Interviewer: The target is the antirestriction protein ArdA: MQTLPNVSSYPESTAVGSGTISVFVTNLGKYNEGELVGEWLALPTTSEQVKQCFQRIGIDGINYDEYFLTDYESTVYGVSNYISEHSNLDELNYLACKLDELSHDEMEIYEAVIDVGDYVNSITDLINLSDNLDCFQSLSNISDEYDLGFYWIAESGCYSLKELGNLSNYFDYERYGHDITLEQNGTFYSGNYIYYTGETFSSDYDGESIPEEYCVLTEPNDFDD

The starting minibinder is: MEEIPLSEFLARNGFRRLRPLFRFHEHFKRRGEDASYEARFGGRRYLVTFPPDAEEPLIRELP

This is the structural model for those sequences.
């Protein structure tokens, strides 16, 4: 019996970094049999692209019908911390679509809220956060506690520097800004200050009911005659 | 021709597409198997191997 070199070709896909979320989709059945077959997939995607991806990695719905994710990443700060090898492609595609809808200013708030760490514990929370960014406020060009304290005293309209007179030269703007940051659960992100306004989140997504327009995993043709 | 650890190669070159091979290493190590992958990047060819005694995959450029 002739022994041949067992050199496999690693996929040439360049999907990594081309989408808001990128995942390495792996054939679970092949993995369990000792073969490592998979490829990178960029999200947002379509059901046609997923079907073609599955076809290339041998997921045919007959002999092999399961996938898992061996790697994943996002261009959005902190998002990949909530992705796992068992994450649902429909849910990830839903998230990726919501992230693509965010403006630059909305994305700064989004990432800042993730950086705080108190508001997000799951992909479900990440999707709901994208619809609740008006619960947060961004103050431009306020990059530390001194700037924040000075803003509140001098620029916000809440106080009058004229009433302080010469005492304004002795005011501890940094200490005041520190106290405000703690009170508002705020953060300094990308040269801005972001804080929670106190409005209640509307958590419309329950973690299970993914709108059909975002779904890319199709049922087998069992429903067709 | 120089063979180096995959982690060192990725740190130098930023070829993020190869990161799944770290997961493959644990799989092949558990099975006691040798496997090899040929990868192509920027017109260059690389060979990635999974020696049983190595702590991570190794990579070298092919001619």
């Amino acid at each position: 019996m002739q022994t041949l070199p067992n050199v496999s070709s690693y996929p040439e896909s360049t999907a990594v970094g081309s989408g808001t979320i990128s995942v390495f989709v792996t054939n679970l059945g092949k993995y369990n049999e000792g073969e490592l077959v998979g490829e990178w997939l960029a999200l947002p995607t379509t059901s046609e692209q997923v079907k073609q991806c599955f076809q290339r990695i041998g997921i045919d719905g007959i002999n092999y019908d399961e996938y898992f994710l061996t790697d994943y990443e996002s261009t959005v700060y902190g998002v990949s911390n909530y992705i796992s090898e068992h994450s649902n492609l429909d849910e990830l595609n839903y998230l990726a679509c919501k992230l693509d809808e965010l403006s630059h200013d909305e994305m700064e708030i989004y990432e800042a809220v993730i950086d705080v760490g108190d508001y997000v514990n799951s992909i479900t929370d990440l999707i709901n956060l994208s619809d609740n960014l008006d619960c947060f406020q961004s103050l431009s060009n306020i990059s530390d506690e001194y700037d924040l304290g000075f803003y509140w005293i001098a620029e916000s309209g809440c106080y009058s520097l004229k009433e302080l007179g010469n005492l304004s030269n002795y005011f501890d703007y940094e200490r005041y800004g520190h106290d405000i940051t703690l009170e508002q659960n705020g953060t300094f992100y990308s040269g801005n200050y972001i804080y929670y306004t106190g409005e209640t989140f509307s958590s419309d997504y329950d973690g299970e009911s993914i709108p059909e327009e975002y779904c890319v995993l199709t049922e087998p043709n069992d429903f067709d005659d | 021709m120089e063979e180096i650890p995959l982690s060192e190669f990725l740190a130098r070159n930023g070829f993020r597409r190869l990161r799944p091979l770290f997961r493959f290493h644990e799989h092949f190590k558990r099975r006691g198997e040798d496997a090899s992958y040929e990868a192509r990047f920027g017109g260059r060819r690389y060979l990635v191997t999974f020696p049983p005694d190595a702590e991570e995959p190794l990579i070298r450029e092919l001619p």

Designer: Every structure and binding outcome here is computed by a prediction model, not measured.

Interviewer: What do H27I, in the binder's second helix, and E38Q, in its first strand, do?

Designer: Predicted binding is weaker. Neither this candidate nor the start has a reliable position on the target, so contacts cannot explain why.

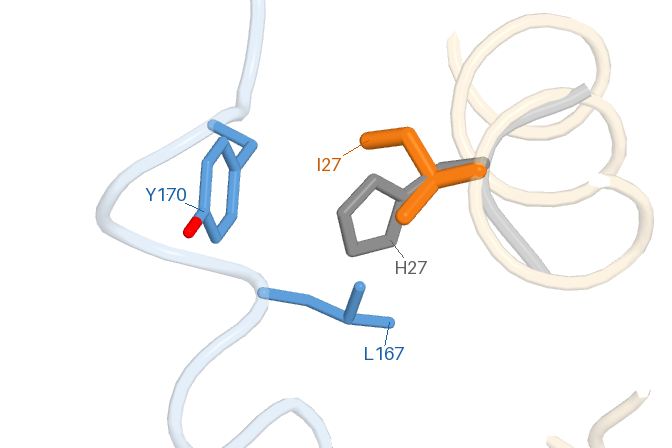
H27I near target Leu167 and Tyr170, with the old binder overlaid on the new pose (old side chain gray, new orange, target blue). In every panel, a dashed line is a polar contact in that particular model; the text follows the consensus of the predictions, so the two can differ.

Interviewer: And L21S with F24L, both in that helix?

Designer: The pair is predicted to be deleterious. Both edits reduce hydrophobic bulk, but the placement remains uncertain.

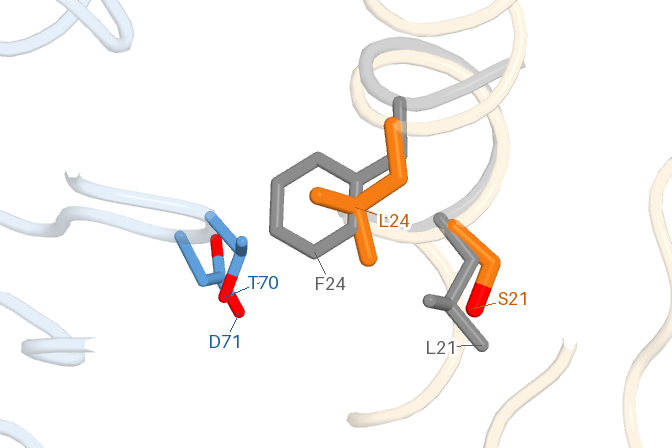
L21S and F24L near target Thr70 and Asp71, old binder overlaid on the new pose.

Interviewer: What about P20S and F22E, also there?

Designer: This is a poorer predicted binder than the start. Two nonpolar residues turn polar, again without dependable contacts to interpret.

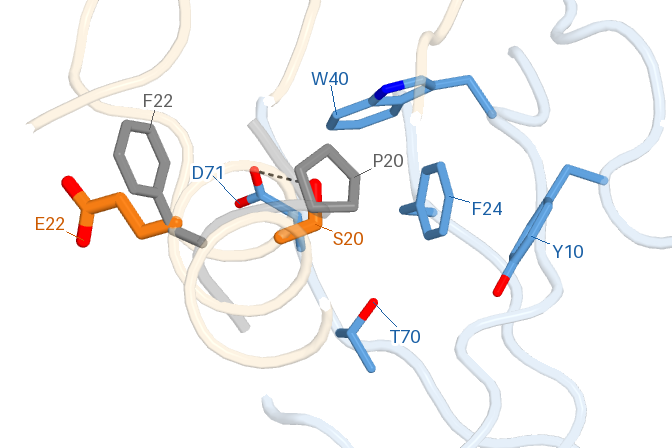
P20S and F22E with target Tyr10, Phe24, Trp40, Thr70 and Asp71.

Interviewer: Suppose P20F is paired with E38L?

Designer: That is predicted to weaken binding. The added hydrophobic surface leaves the docking unresolved.

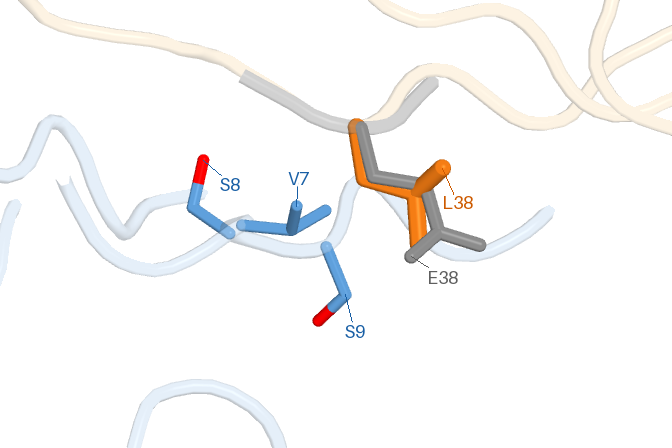
E38L near target Val7, Ser8 and Ser9, old binder overlaid on the new pose.

Interviewer: How about L18K, in a loop, with Y37L in the first strand?

Designer: Predicted binding is weaker, with no settled arrangement to explain it. The start remains the best design so far.

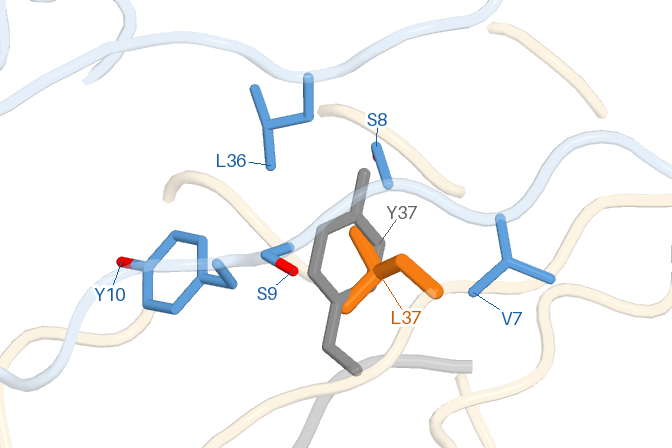
Y37L with target Val7 to Tyr10 and Leu36.

Interviewer: And L18A with Y37A?

Designer: Predicted binding is far stronger, and this becomes the best design so far. The binder now has a defined position: its Ala37 rests against target Ser8, while its Ala18 grazes target Tyr10 and Asp71. A smaller residue 37 may let the strand approach and pair with the target's backbone, though neither edit can be credited alone.

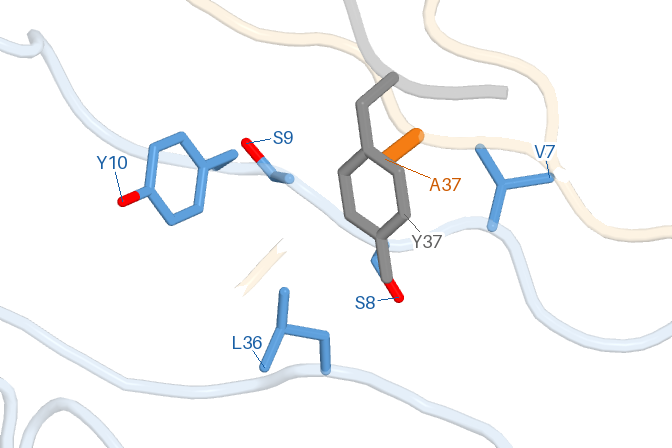
Y37A with target Val7 to Tyr10 and Leu36.

Interviewer: With both alanines carried forward, what does F24W do?

Designer: It makes a much poorer predicted binder. The binder's Phe24 lies against target Tyr31, Gly34, Glu35 and Leu36. Tryptophan keeps those contacts and reaches target Ser8, but loses a backbone hydrogen bond to Tyr31. The larger ring may shift the helix.

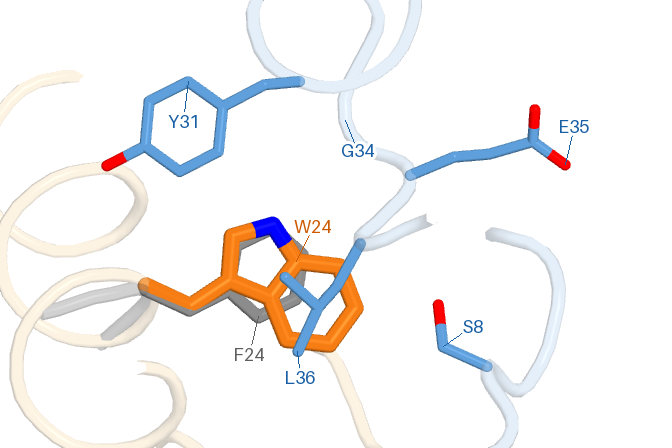
F24W with target Ser8, Tyr31, Gly34, Glu35 and Leu36.

Interviewer: What about P20S alone?

Designer: It is predicted to be deleterious. The binder's Pro20 nestles against target Tyr10, Phe24, Thr70 and Asp71. Serine trades Asp71 for target Leu36 and adds hydrogen bonds to Thr70, while binder Arg19 gains contacts too. These apparently cannot replace proline's rigid, nonpolar ring beside two aromatics.

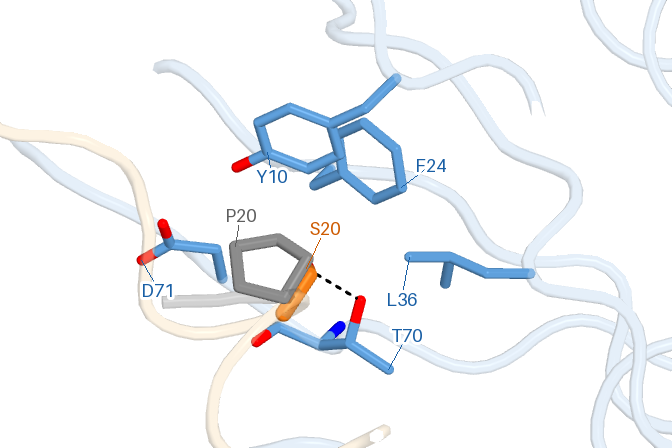
P20S with target Tyr10, Phe24, Leu36, Thr70 and Asp71.

Interviewer: And P20S together with R40T, in the first strand?

Designer: Predicted binding is far weaker. Binder Ser20 now contacts only target Phe24 and Thr70. Binder Thr40 keeps the backbone pairing with target Tyr10 but loses arginine's contact with target Glu12, and binder Gly42 loses its hydrogen bond to that glutamate. Comparison with P20S alone suggests that R40T adds to the cost.

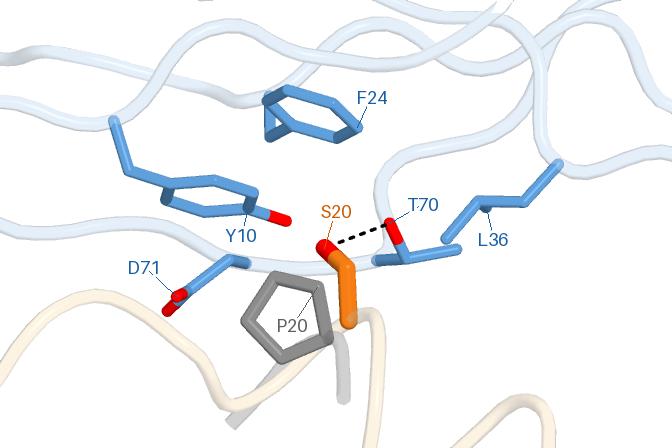
P20S in the paired candidate, with target Tyr10, Phe24, Leu36, Thr70 and Asp71.

Interviewer: How does A39I fare, in the same strand?

Designer: It is predicted to weaken binding. Either side chain touches target Tyr10, which binder Phe15 now also reaches. However, binder Ser36 and Arg40 lose their backbone hydrogen bonds to target Ser8 and Tyr10. The branched side chain may wedge the chains apart.

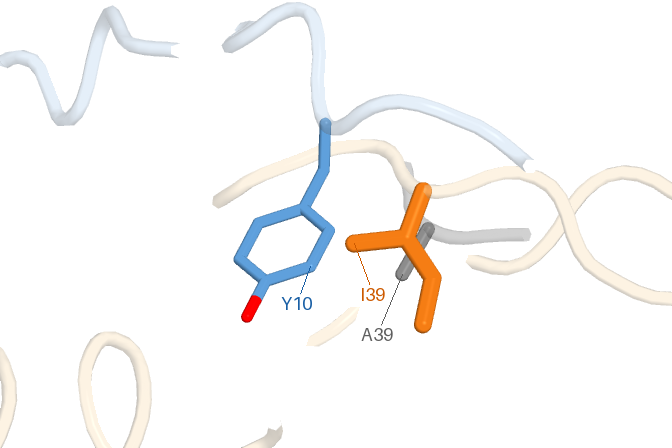
A39I with target Tyr10.

Interviewer: What does A37G do?

Designer: It is predicted to be neutral, so alanine stays. Glycine gives up the packing against target Ser8 and only brushes target Val7. Binder Ser36 loses its bond to Ser8, while binder Phe41 gains contact with target Tyr10, perhaps compensating.

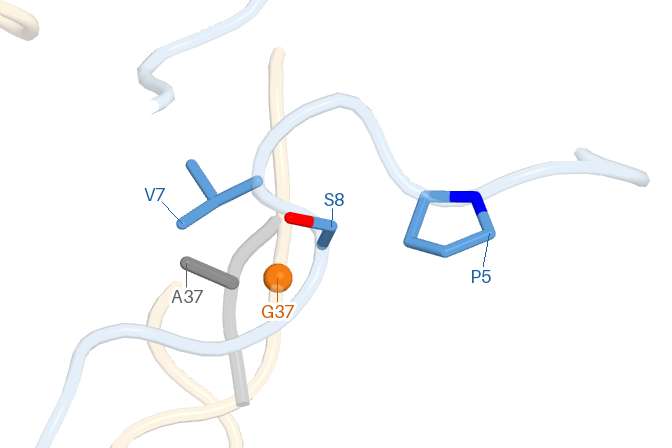
A37G with target Pro5, Val7 and Ser8.

Interviewer: And F24L by itself?

Designer: Predicted binding is much weaker, and the binder can no longer be placed reliably. Leucine is hydrophobic too, but probably cannot cover the patch around target Tyr31 and Leu36 as a flat ring does.

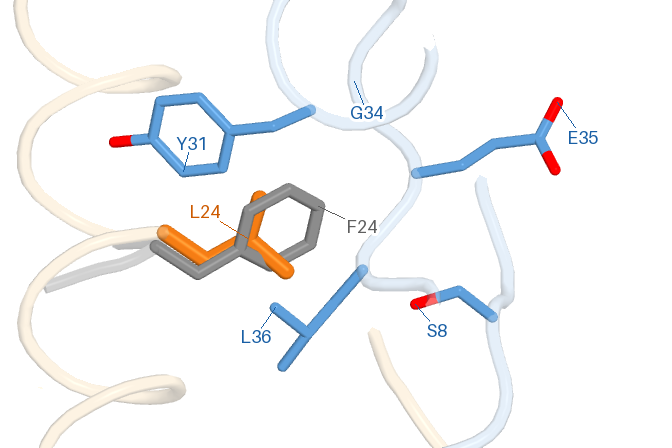
F24L with target Ser8, Tyr31, Gly34, Glu35 and Leu36.

Interviewer: What about F24N with the loop edit D34Q?

Designer: This is a far poorer predicted binder, also without a trustworthy placement. Binder Asp34 has no steady target contact to lose, so exchanging the ring at 24 for a small amide is the likelier cause.

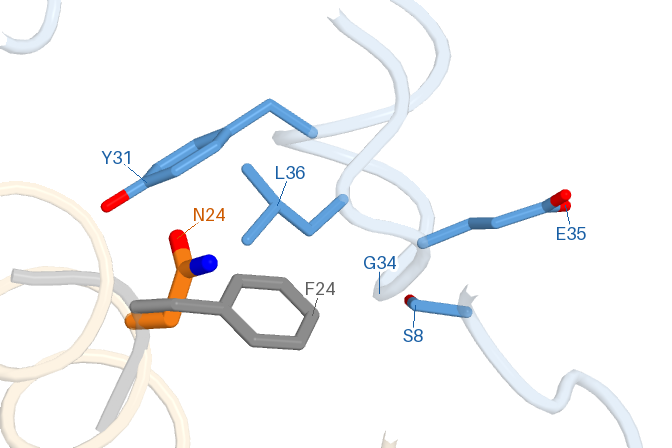
F24N overlaid on the earlier design's pose, with target Ser8, Tyr31 and Gly34 to Leu36.

Interviewer: How do A37T and E38I fare together?

Designer: They are predicted to strengthen binding, and both join the best design so far. Where alanine only packed, binder Thr37 hydrogen-bonds to the side chain and backbone of target Ser8. Binder Ile38 keeps glutamate's backbone pairing with target Ser8 and Tyr10, and adds nonpolar contact with target Val7. Either gain or both may outweigh binder Ser36's lost bond to Ser8.

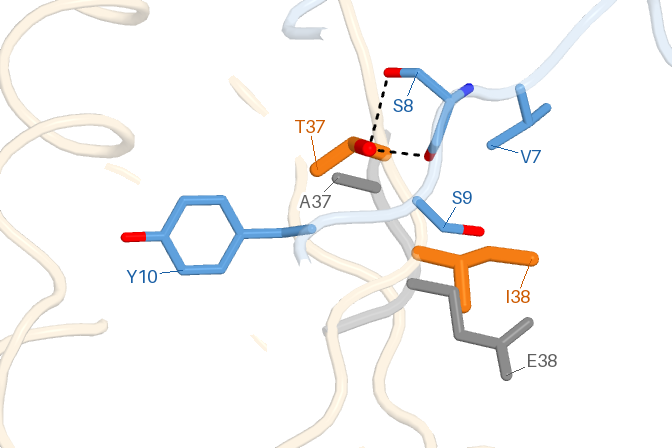
A37T and E38I with target Val7, Ser8, Ser9 and Tyr10.

Interviewer: From there, what about R16Y and R17M, in the loop before the second helix?

Designer: They are predicted to be strongly deleterious. Both arginines form salt bridges with target Glu73, which uncharged replacements cannot do. Tyrosine touches target Ser13, and methionine target Pro11 and Trp40, while the binder's strand loses two hydrogen bonds. The charge pairing may help hold the wider interface in place.

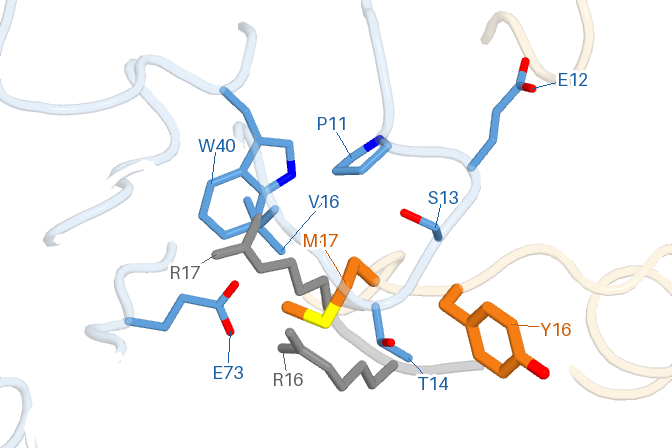
R16Y and R17M with target Pro11, Ser13, Trp40, Glu73 and neighbors.

Interviewer: And R17F with F24Y?

Designer: Predicted binding is far weaker, and the docking becomes uncertain. Phenylalanine cannot reproduce binder Arg17's salt bridge, and tyrosine adds a hydroxyl to a closely packed ring. Either could be responsible.

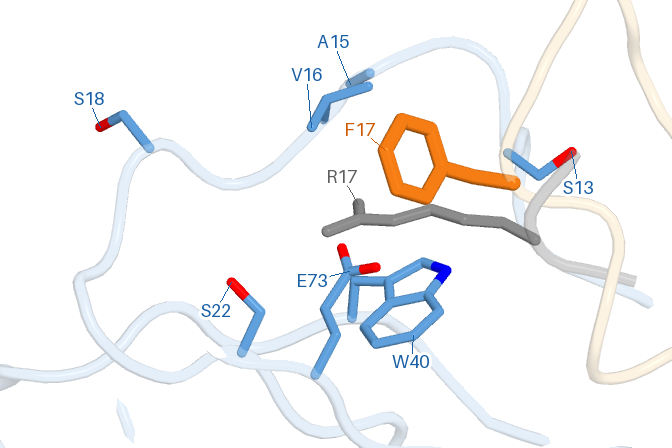
R17F with target Ser13, Ser22, Trp40, Glu73 and neighbors.

Interviewer: What does F28Q do, in the second helix?

Designer: It is predicted to be beneficial, and it is kept. Phenylalanine presses against target Gly34, whereas glutamine hardly reaches it, and binder His27 gains a hydrogen bond to the backbone of target Tyr31. Removing the ring may let the helix settle better.

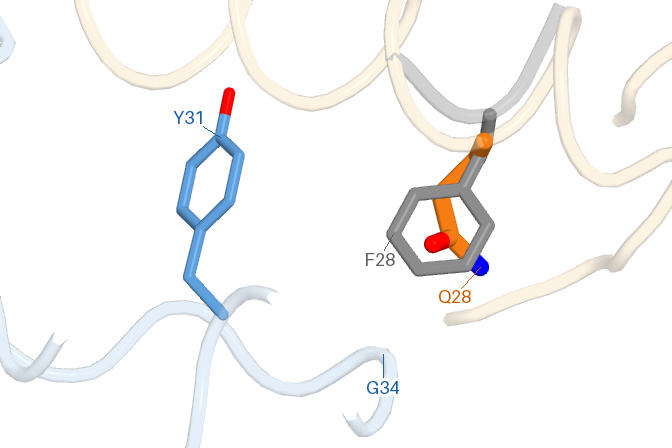
F28Q with target Tyr31 and Gly34.

Interviewer: Which candidate ranks highest overall?

Designer: The one carrying L18A, F28Q, Y37T and E38I, a far better predicted binder than the start, with a confidently modelled interface: MEEIPLSEFLARNGFRRARPLFRFHEHQKRRGEDASTIARFGGRRYLVTFPPDAEEPLIRELP

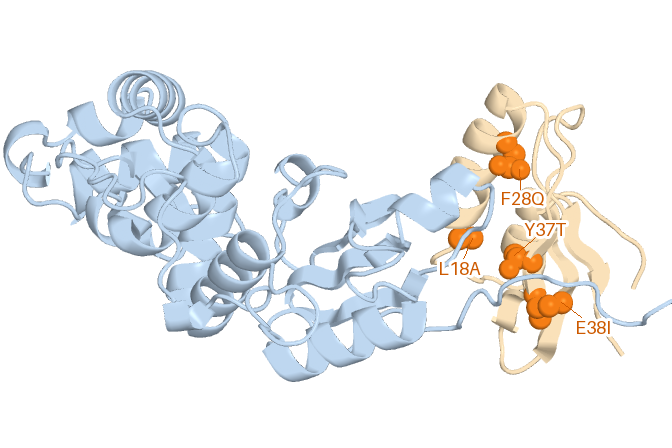
The final complex, target pale blue and binder pale orange, with side chains that differ from the start as orange spheres.

Interviewer: So what does this target want from a binder?

Designer: The predictions favor a strand that pairs with the backbone of target Ser8 and Tyr10. Along that binder strand, they prefer a small residue such as threonine at 37, isoleucine at 38 against target Val7, alanine at 39, and arginine at 40 beside target Glu12.

In the binder's helix, they favor Pro20 against target Tyr10 and Phe24, and phenylalanine at 24 against target Tyr31 and Leu36. Binder Leu21 and His27 add contacts, and glutamine is preferred to phenylalanine at 28. Positive side chains meet the target's acids: binder Arg16 and Arg17 pair with Glu73, Arg19 with Asp71, and Arg23 with Glu85.

They disfavor bulk at binder position 39 and probably 37, serine at 20, and hydrophobic replacements for the arginines at 16 and 17. Every candidate that replaces the binder's Phe24, even with another aromatic residue, has weaker predicted binding.